The target was a bacterial Rieske domain-containing protein, possibly just one domain of it. Its site was mostly helical, with loops and a short stretch of strand alongside, and the binder was a 115-residue nanobody.

Target sequence: MPHAKPDELPSGGGGRWPAAGDNFRSVQWGDMEVGYTTTGPLDCTQLYQFGGLPGGVCPCPHYGYIFEGSIRATYPNTDWPDETATAGEVYFFPAGHILIYRERTKALELNPAFALQQCMDAMQRAGQKAERAQRERELQA

Starting nanobody: QLQLVESGGGLVQAGGSMRLSCAASRNVALYVVGWHRQAPGKQRELVAKIFLGFTDYADSVKGRFTISRDNTKNTVYLQMNSLKVEDTAVYYCAALNVATIELYWGQGTQVTVSS

A model of the two together, with the target as the first chain:
């Protein structure tokens, strides 16, 4: 059975995932992406909407353990309460969430690889959409 | 209103390294932040950009330059290694708000690479 230390995992899954330095290390085992992440501060509310995720929420369930920092999950299309997981806790954030990182957060996070790809594609689309819109404004000026 | 202040430029010998900083007046996590440069007599060109963990580089700097950011300090960095004389330019930080499509520029910092 494969095993590794988190900080020895390939950066960006060996180029499959966006990474800026060591902020996302991962490997795919079976259908799961096993990630070692450094995130935040970051509020994903507007990002998920601009990337075109249905209902403005992430469809990828997240399973993990927090080494440092905290993660707040909100569920805006439900009556579920907001949840905050902190260092030393395991967590499960079902699909339908928006994540908020109020501080730099280090976590081990396991994600269904297909669902993670949907979220990553939406985030990339948000940036590309903004760049295209800005270029169109310059051409029309 | 977003203000961007570049720093870290100066004189460096070819083969050397330099790190530029772009300090933003507020959080830029939801911005596409880019470094552009303009050499004398040339058009301004994109050097590197970052949005979240997504990065892109001009072919002329790939493998030598690294863009990164620290959201706790509202700062974006450009690490420039193996510098060449042709990297000599004024380097500008630009930030594009993905929600409003507003584009902001800094004032620039001079990088001079001597042989």
């Amino acid at each position: 059975m494969p095993h590794a230390k988190p900080d020895e995992l390939p950066s960006g899954g060996g180029g499959r995932w966006p990474a800026a330095g060591d902020n996302f290390r991962s490997v795919q085992w079976g259908d799961m992406e096993v990630g070692y992440t450094t995130t935040g501060p970051l509020d994903c509310t507007q990002l998920y909407q601009f990337g075109g995720l249905p209902g403005g929420v992430c469809p990828c369930p997240h399973y993990g353990y927090i080494f440092e920092g905290s993660i707040r999950a909100t569920y805006p299309n439900t009556d579920w309460p907001d949840e905050t997981a902190t260092a030393g806790e395991v967590y499960f954030f079902p699909a339908g969430h928006i994540l908020i990182y109020r501080e730099r957060t280090k976590a081990l996070e396991l994600n269904p690889a297909f669902a993670l790809q949907q979220c990553m594609d939406a985030m990339q689309r948000a940036g590309q959409k903004a760049e295209r819109a800005q270029r169109e404004r310059e051409l029309q000026a | 209103q977003l203000q961007l202040v570049e720093s870290g430029g100066g004189l460096v010998q070819a083969g050397g390294s330099m790190r530029l900083s772009c300090a933003a007046s507020r959080n830029v996590a939801l911005y596409v932040v880019g470094w552009h440069r303009q050499a004398p007599g040339k058009q301004r060109e994109l050097v590197a950009k970052i949005f979240l963990g997504f990065t892109d580089y001009a072919d002329s700097v790939k493998g030598r330059f690294t863009i990164s950011r620290d959201n706790t300090k509202n700062t974006v960095y450009l690490q420039m290694n193996s510098l060449k004389v042709e990297d000599t330019a004024v380097y500008y930080c630009a930030a594009l708000n993905v929600a409003t499509i507003e584009l902001y520029w800094g004032q620039g910092t001079q990088v001079t690479v001597s042989s």

All structures and binding effects here were computed, not measured, and may be mistaken. Numbering runs sequentially along each chain and follows no antibody scheme. Each variant was made from the best design so far, called the reference, and compared with it.

At the start, the binder's CDR1 lay against target Q46, L47 and E131. CDR2 covered the region around target A19, L47 and M123 and formed a salt bridge from its K49 to E131, while CDR3 ran along the target helix from A130 to R137.

With G53→P in CDR2, the binder likely ranked above the starting design. The glycine had made a backbone hydrogen bond with target A19, whereas proline rested against target W17 and M120. Nearby, binder F54 traded target P18 for W17, and binder T55 reached A19. Proline probably helped by adding nonpolar surface and stiffening the loop. This variant became the reference.

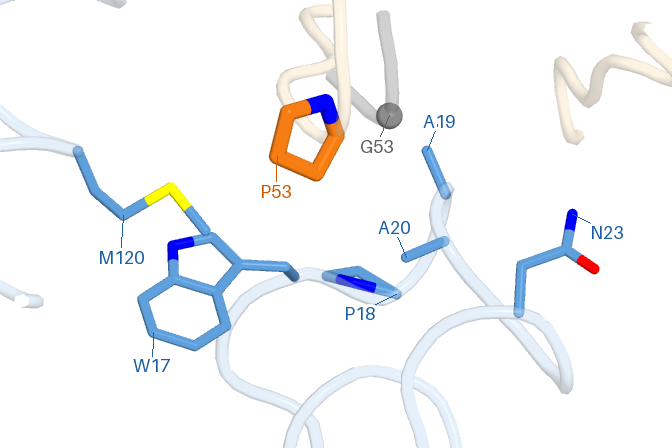
G53→P near target W17, A19 and M120, with the old side chain in gray, the new one in orange and target residues in blue. In every panel, a dashed line is a polar contact in that particular model; the description keeps to bonds found in a majority of the models.

Following T55→Y, also in CDR2, the nanobody was predicted to bind more weakly. Threonine had touched target A19, and tyrosine touched both P18 and A19, so the contacts did not explain the drop. The large ring may have been awkward to accommodate, and T55 stayed.

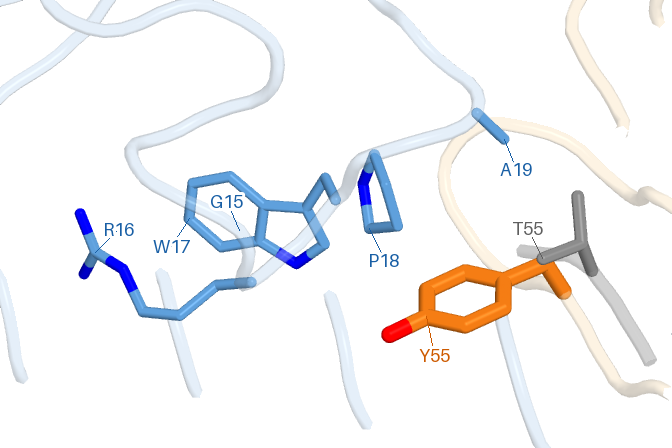
T55→Y beside target W17, P18 and A19.

Carrying L96→E in CDR3, the binder was modelled to engage the target far less readily. Leucine had lain against target A130, E131 and Q134, but with glutamate no reliable binding pose emerged. Replacing a hydrophobic contact with a negative charge next to target E131 was a plausible cause.

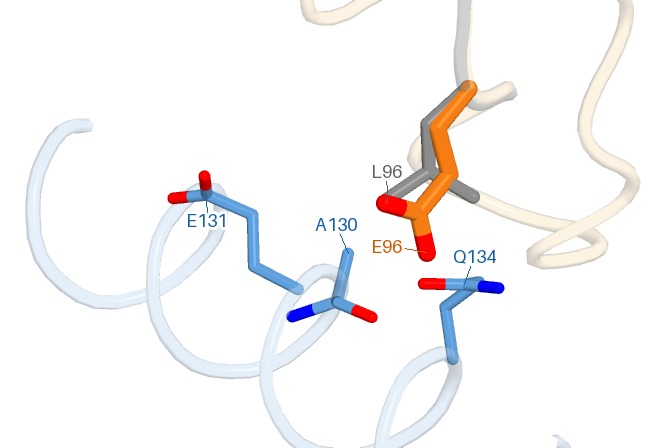
L96→E laid onto the reference pose, with target A130, E131 and Q134.

Once F54→P was introduced in CDR2, binding was expected to decrease relative to the reference. Phenylalanine had spanned target W17, M120, M123 and Q124, of which proline kept only Q124. Binder L30 and F51 picked up contacts, while binder L52 lost target L47. A second consecutive proline may have constrained the loop too much, and its side chain offered no hydrogen bond in exchange for the lost packing.

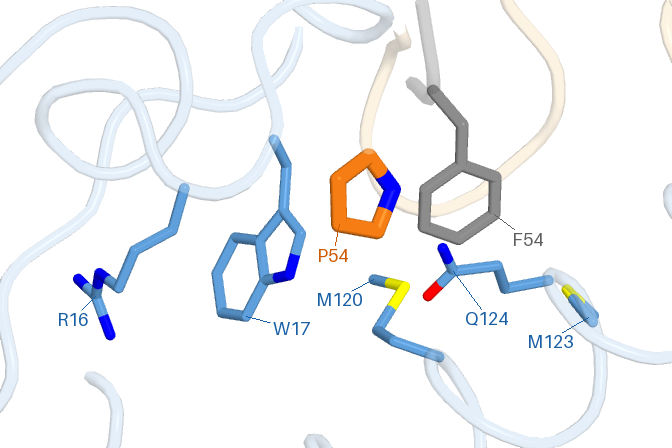
F54→P with target W17, M120, M123 and Q124.

What L96→H produced was much weaker predicted binding. Leucine's fit against target A130, E131 and Q134 gave way to a complex that could not be placed with confidence. Histidine is mostly uncharged, which suggested that a flat, polar side chain was enough to upset this contact.

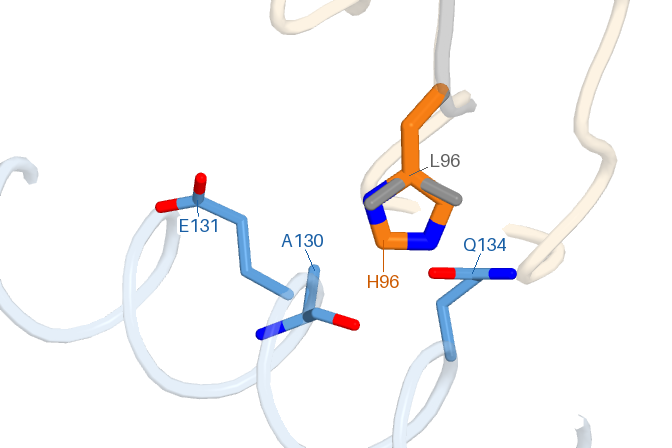
L96→H superimposed on the reference pose beside target A130, E131 and Q134.

With I101→W in CDR3, the binder likely ranked far below the reference. Isoleucine had nestled among target A130, A133, Q134 and R137, with its backbone hydrogen-bonded to R137. The variant had no dependable pose to inspect, but an indole ring was probably too large for the space over those two alanines.

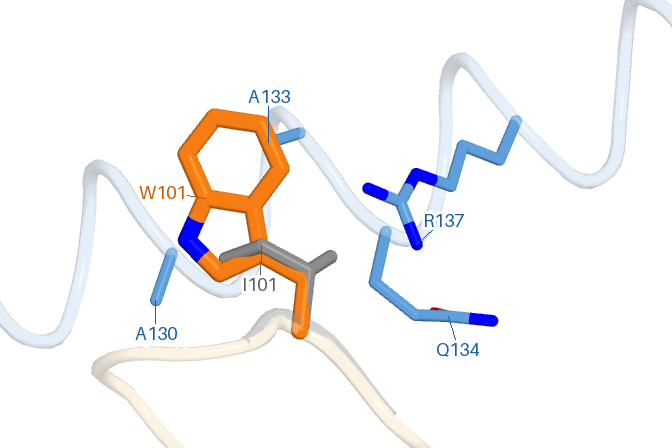
I101→W laid onto the reference pose, with target A130, A133, Q134 and R137.

Following I101→Q, the nanobody was expected to bind much more weakly. Its placement was again uncertain, leaving no new contacts to compare with isoleucine's. Glutamine is far smaller than tryptophan, so bulk alone seemed an incomplete explanation. The methyl groups of target A130 and A133 presumably made poor partners for a polar amide.

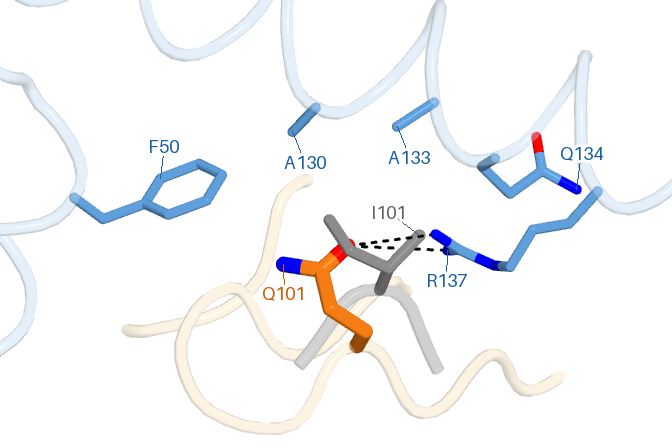
I101→Q near target F50, A130, A133, Q134 and R137.

Given L96→R, the binder took to the target far less readily in the prediction. No trustworthy arrangement replaced leucine's packing on the helix. Arginine could in principle have paired with target E131, but that residue already had binder K49 as a partner in the reference, and a charge of either sign appeared unwelcome here.

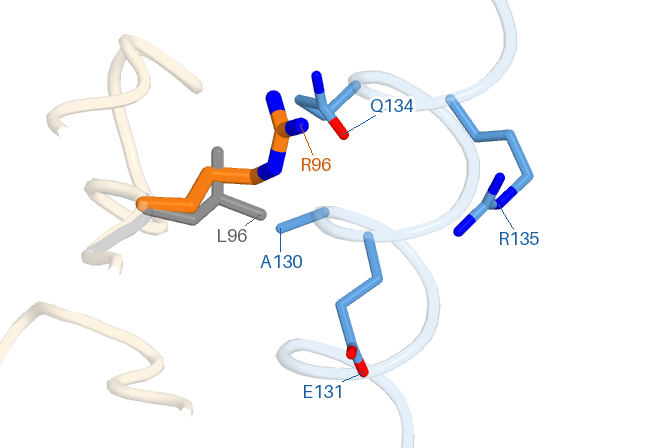
L96→R overlaid on the reference pose near target A130, E131, Q134 and R135.

For the L96→T variant, binding was expected to fall steeply relative to the reference. Threonine only grazed target A130 and Q134 and no longer reached E131. It was probably too short and too polar to substitute for leucine, which stayed in place.

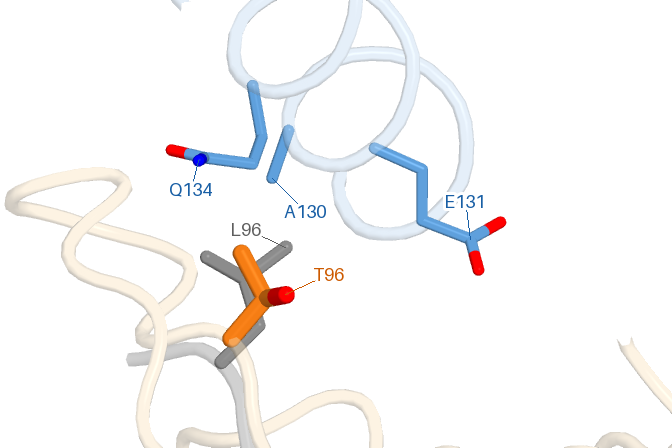
L96→T facing target A130, E131 and Q134.

What V98→I + I101→V produced in CDR3 was tighter predicted binding. In the reference, binder V98 had touched only target A130, while the longer isoleucine also reached L47 and F50. Binder V101 gave up target A130 but kept A133, Q134 and R137, including the backbone hydrogen bond. Shifting a little aliphatic bulk between the positions may have improved the fit, though neither edit was tested alone. Both joined P53 in the new reference.

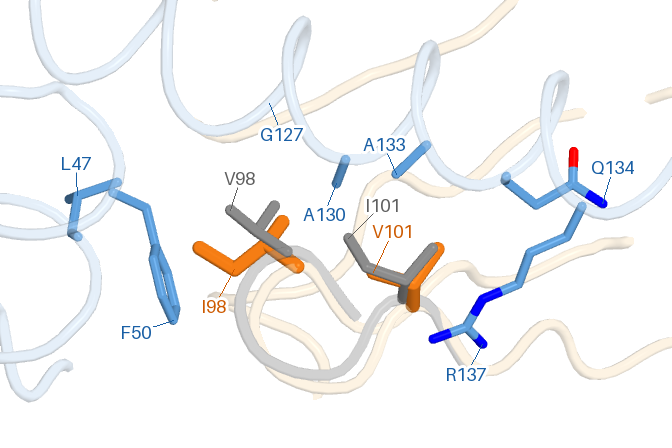
V98→I + I101→V among target L47, F50, A130, A133, Q134 and R137.

With Y31→D in CDR1, the binder likely ranked below that reference. Neither residue held a steady contact with the target, and the only difference elsewhere was that binder I98 gained target A126. The contacts did not account for the loss, although an indirect effect on loop shape or charge was possible. Y31 was kept.

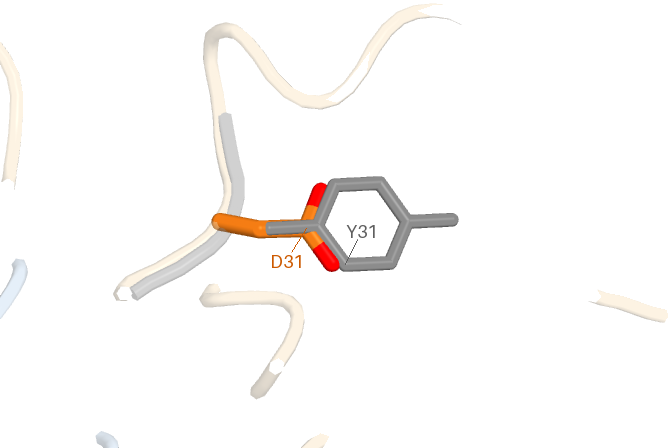
Y31→D on the binder, with no target residue close enough to be drawn.

Following L52→W in CDR2, the nanobody was predicted to bind about as strongly as before. Leucine had sat against target L42, L47 and M123. Tryptophan instead lay on target A19 and A20 and hydrogen-bonded to the A19 backbone. One set of interactions apparently made up for the other, and the reference was unchanged.

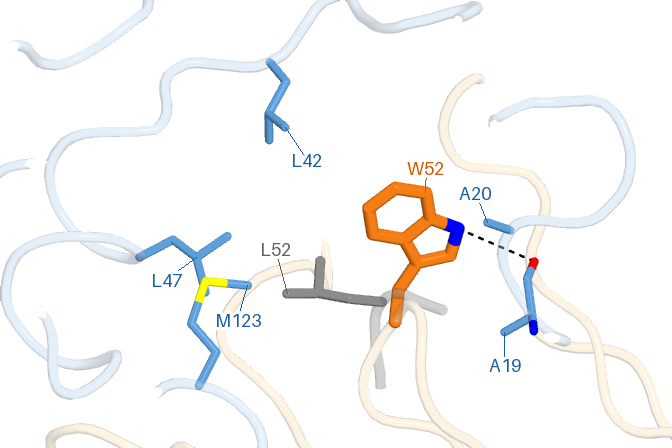
L52→W with target A19, A20, L42, L47 and M123.

Bearing T55→Q, the binder was modelled to bind much as the reference did. Glutamine added target P18 to threonine's contact with A19, and binder N27 gained a hydrogen bond to the backbone of target P41. Tyrosine had also touched P18 and A19, so the slimmer, flexible glutamine may simply have been easier to house. The edit was not carried forward.

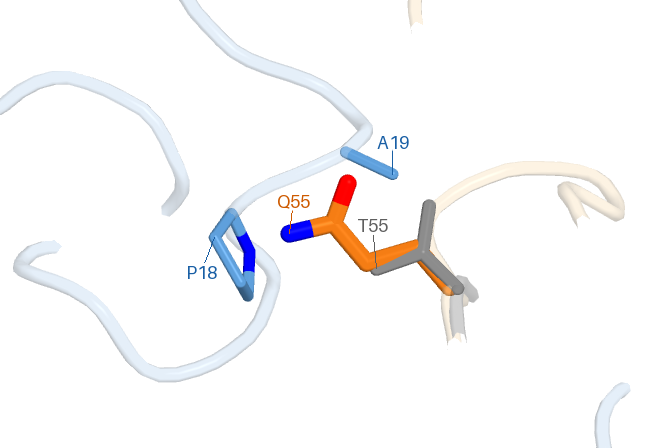
T55→Q next to target P18 and A19.

Once F54→D was made, binding was expected to increase relative to the reference. Aspartate gave up the ring's contacts with target W17, M120 and M123, but stayed against Q124 and hydrogen-bonded to it. In CDR1, binder N27 bonded to the backbone of target P41, and both N27 and A29 met target L42. Meanwhile, binder V32 lost target G127 and binder L52 lost target L47. The ring was evidently dispensable, and the new polar bond, perhaps with a small resettling of the binder, could explain why aspartate fared differently from proline. This variant became the reference.

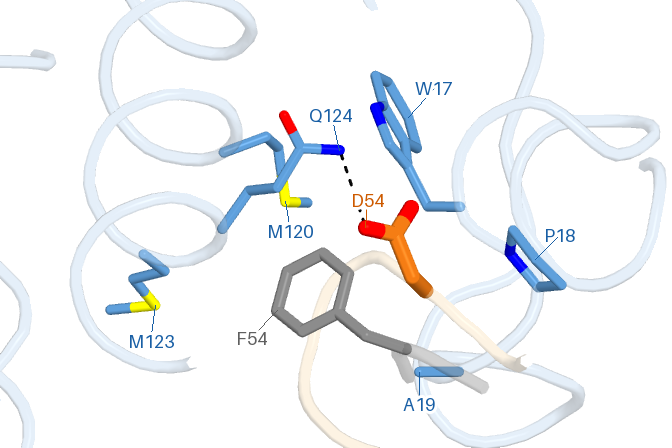
F54→D near target W17, M120, M123 and Q124.

What L52→V produced was essentially unaltered predicted binding. In this reference, leucine lay against target A19, A20 and M120, whereas valine touched M120 and M123. Binder L103 also lost target Q134. As with tryptophan, the position seemed able to find alternative nonpolar partners, and L52 was retained.

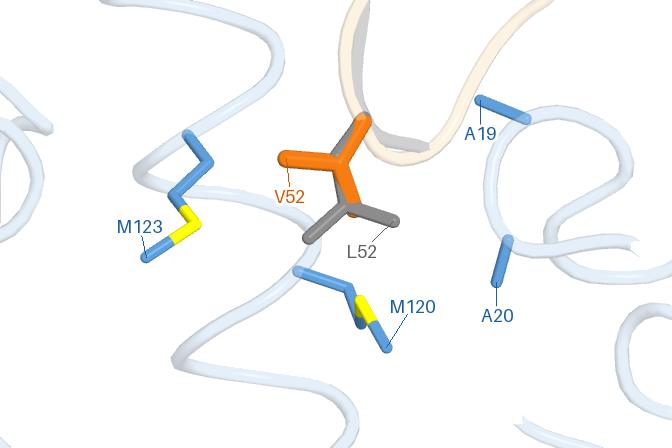
L52→V with target A19, A20, M120 and M123.

The best design overall carried G53→P + F54→D + V98→I + I101→V. It ranked far above the start in predicted binding, and its interface was modelled with confidence.

Final nanobody: QLQLVESGGGLVQAGGSMRLSCAASRNVALYVVGWHRQAPGKQRELVAKIFLPDTDYADSVKGRFTISRDNTKNTVYLQMNSLKVEDTAVYYCAALNIATVELYWGQGTQVTVSS

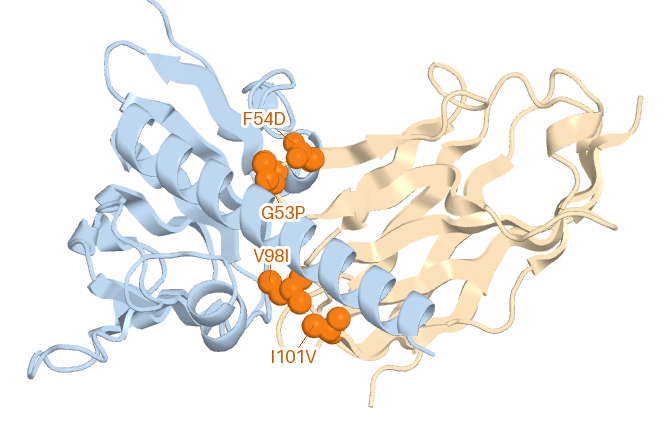
The whole final complex, with the target in pale blue, the binder in pale orange and the side chains that differ from the start as orange spheres.

Against this target, the predictions favored aliphatic CDR3 side chains along the helix from A130 to R137. That meant leucine at binder position 96, together with the pairing of I98, against target F50 and A130, and V101, against A133, Q134 and R137. Backbone hydrogen bonds from binder T100 and V101 to target R137, and the salt bridge from binder K49 to target E131, accompanied that packing.

In CDR2 they favored proline at 53, which in the final complex met target W17, M120, M123 and Q124 and made a backbone hydrogen bond with A19. Next to it they preferred aspartate at 54 as a polar partner for target Q124. Binder position 52 tolerated both smaller and larger hydrophobic residues, and 55 accepted threonine or glutamine. The choices they disfavored most in the binder were charged or polar residues at 96 and tryptophan or glutamine at 101, followed by proline at 54, tyrosine at 55 and aspartate in place of Y31.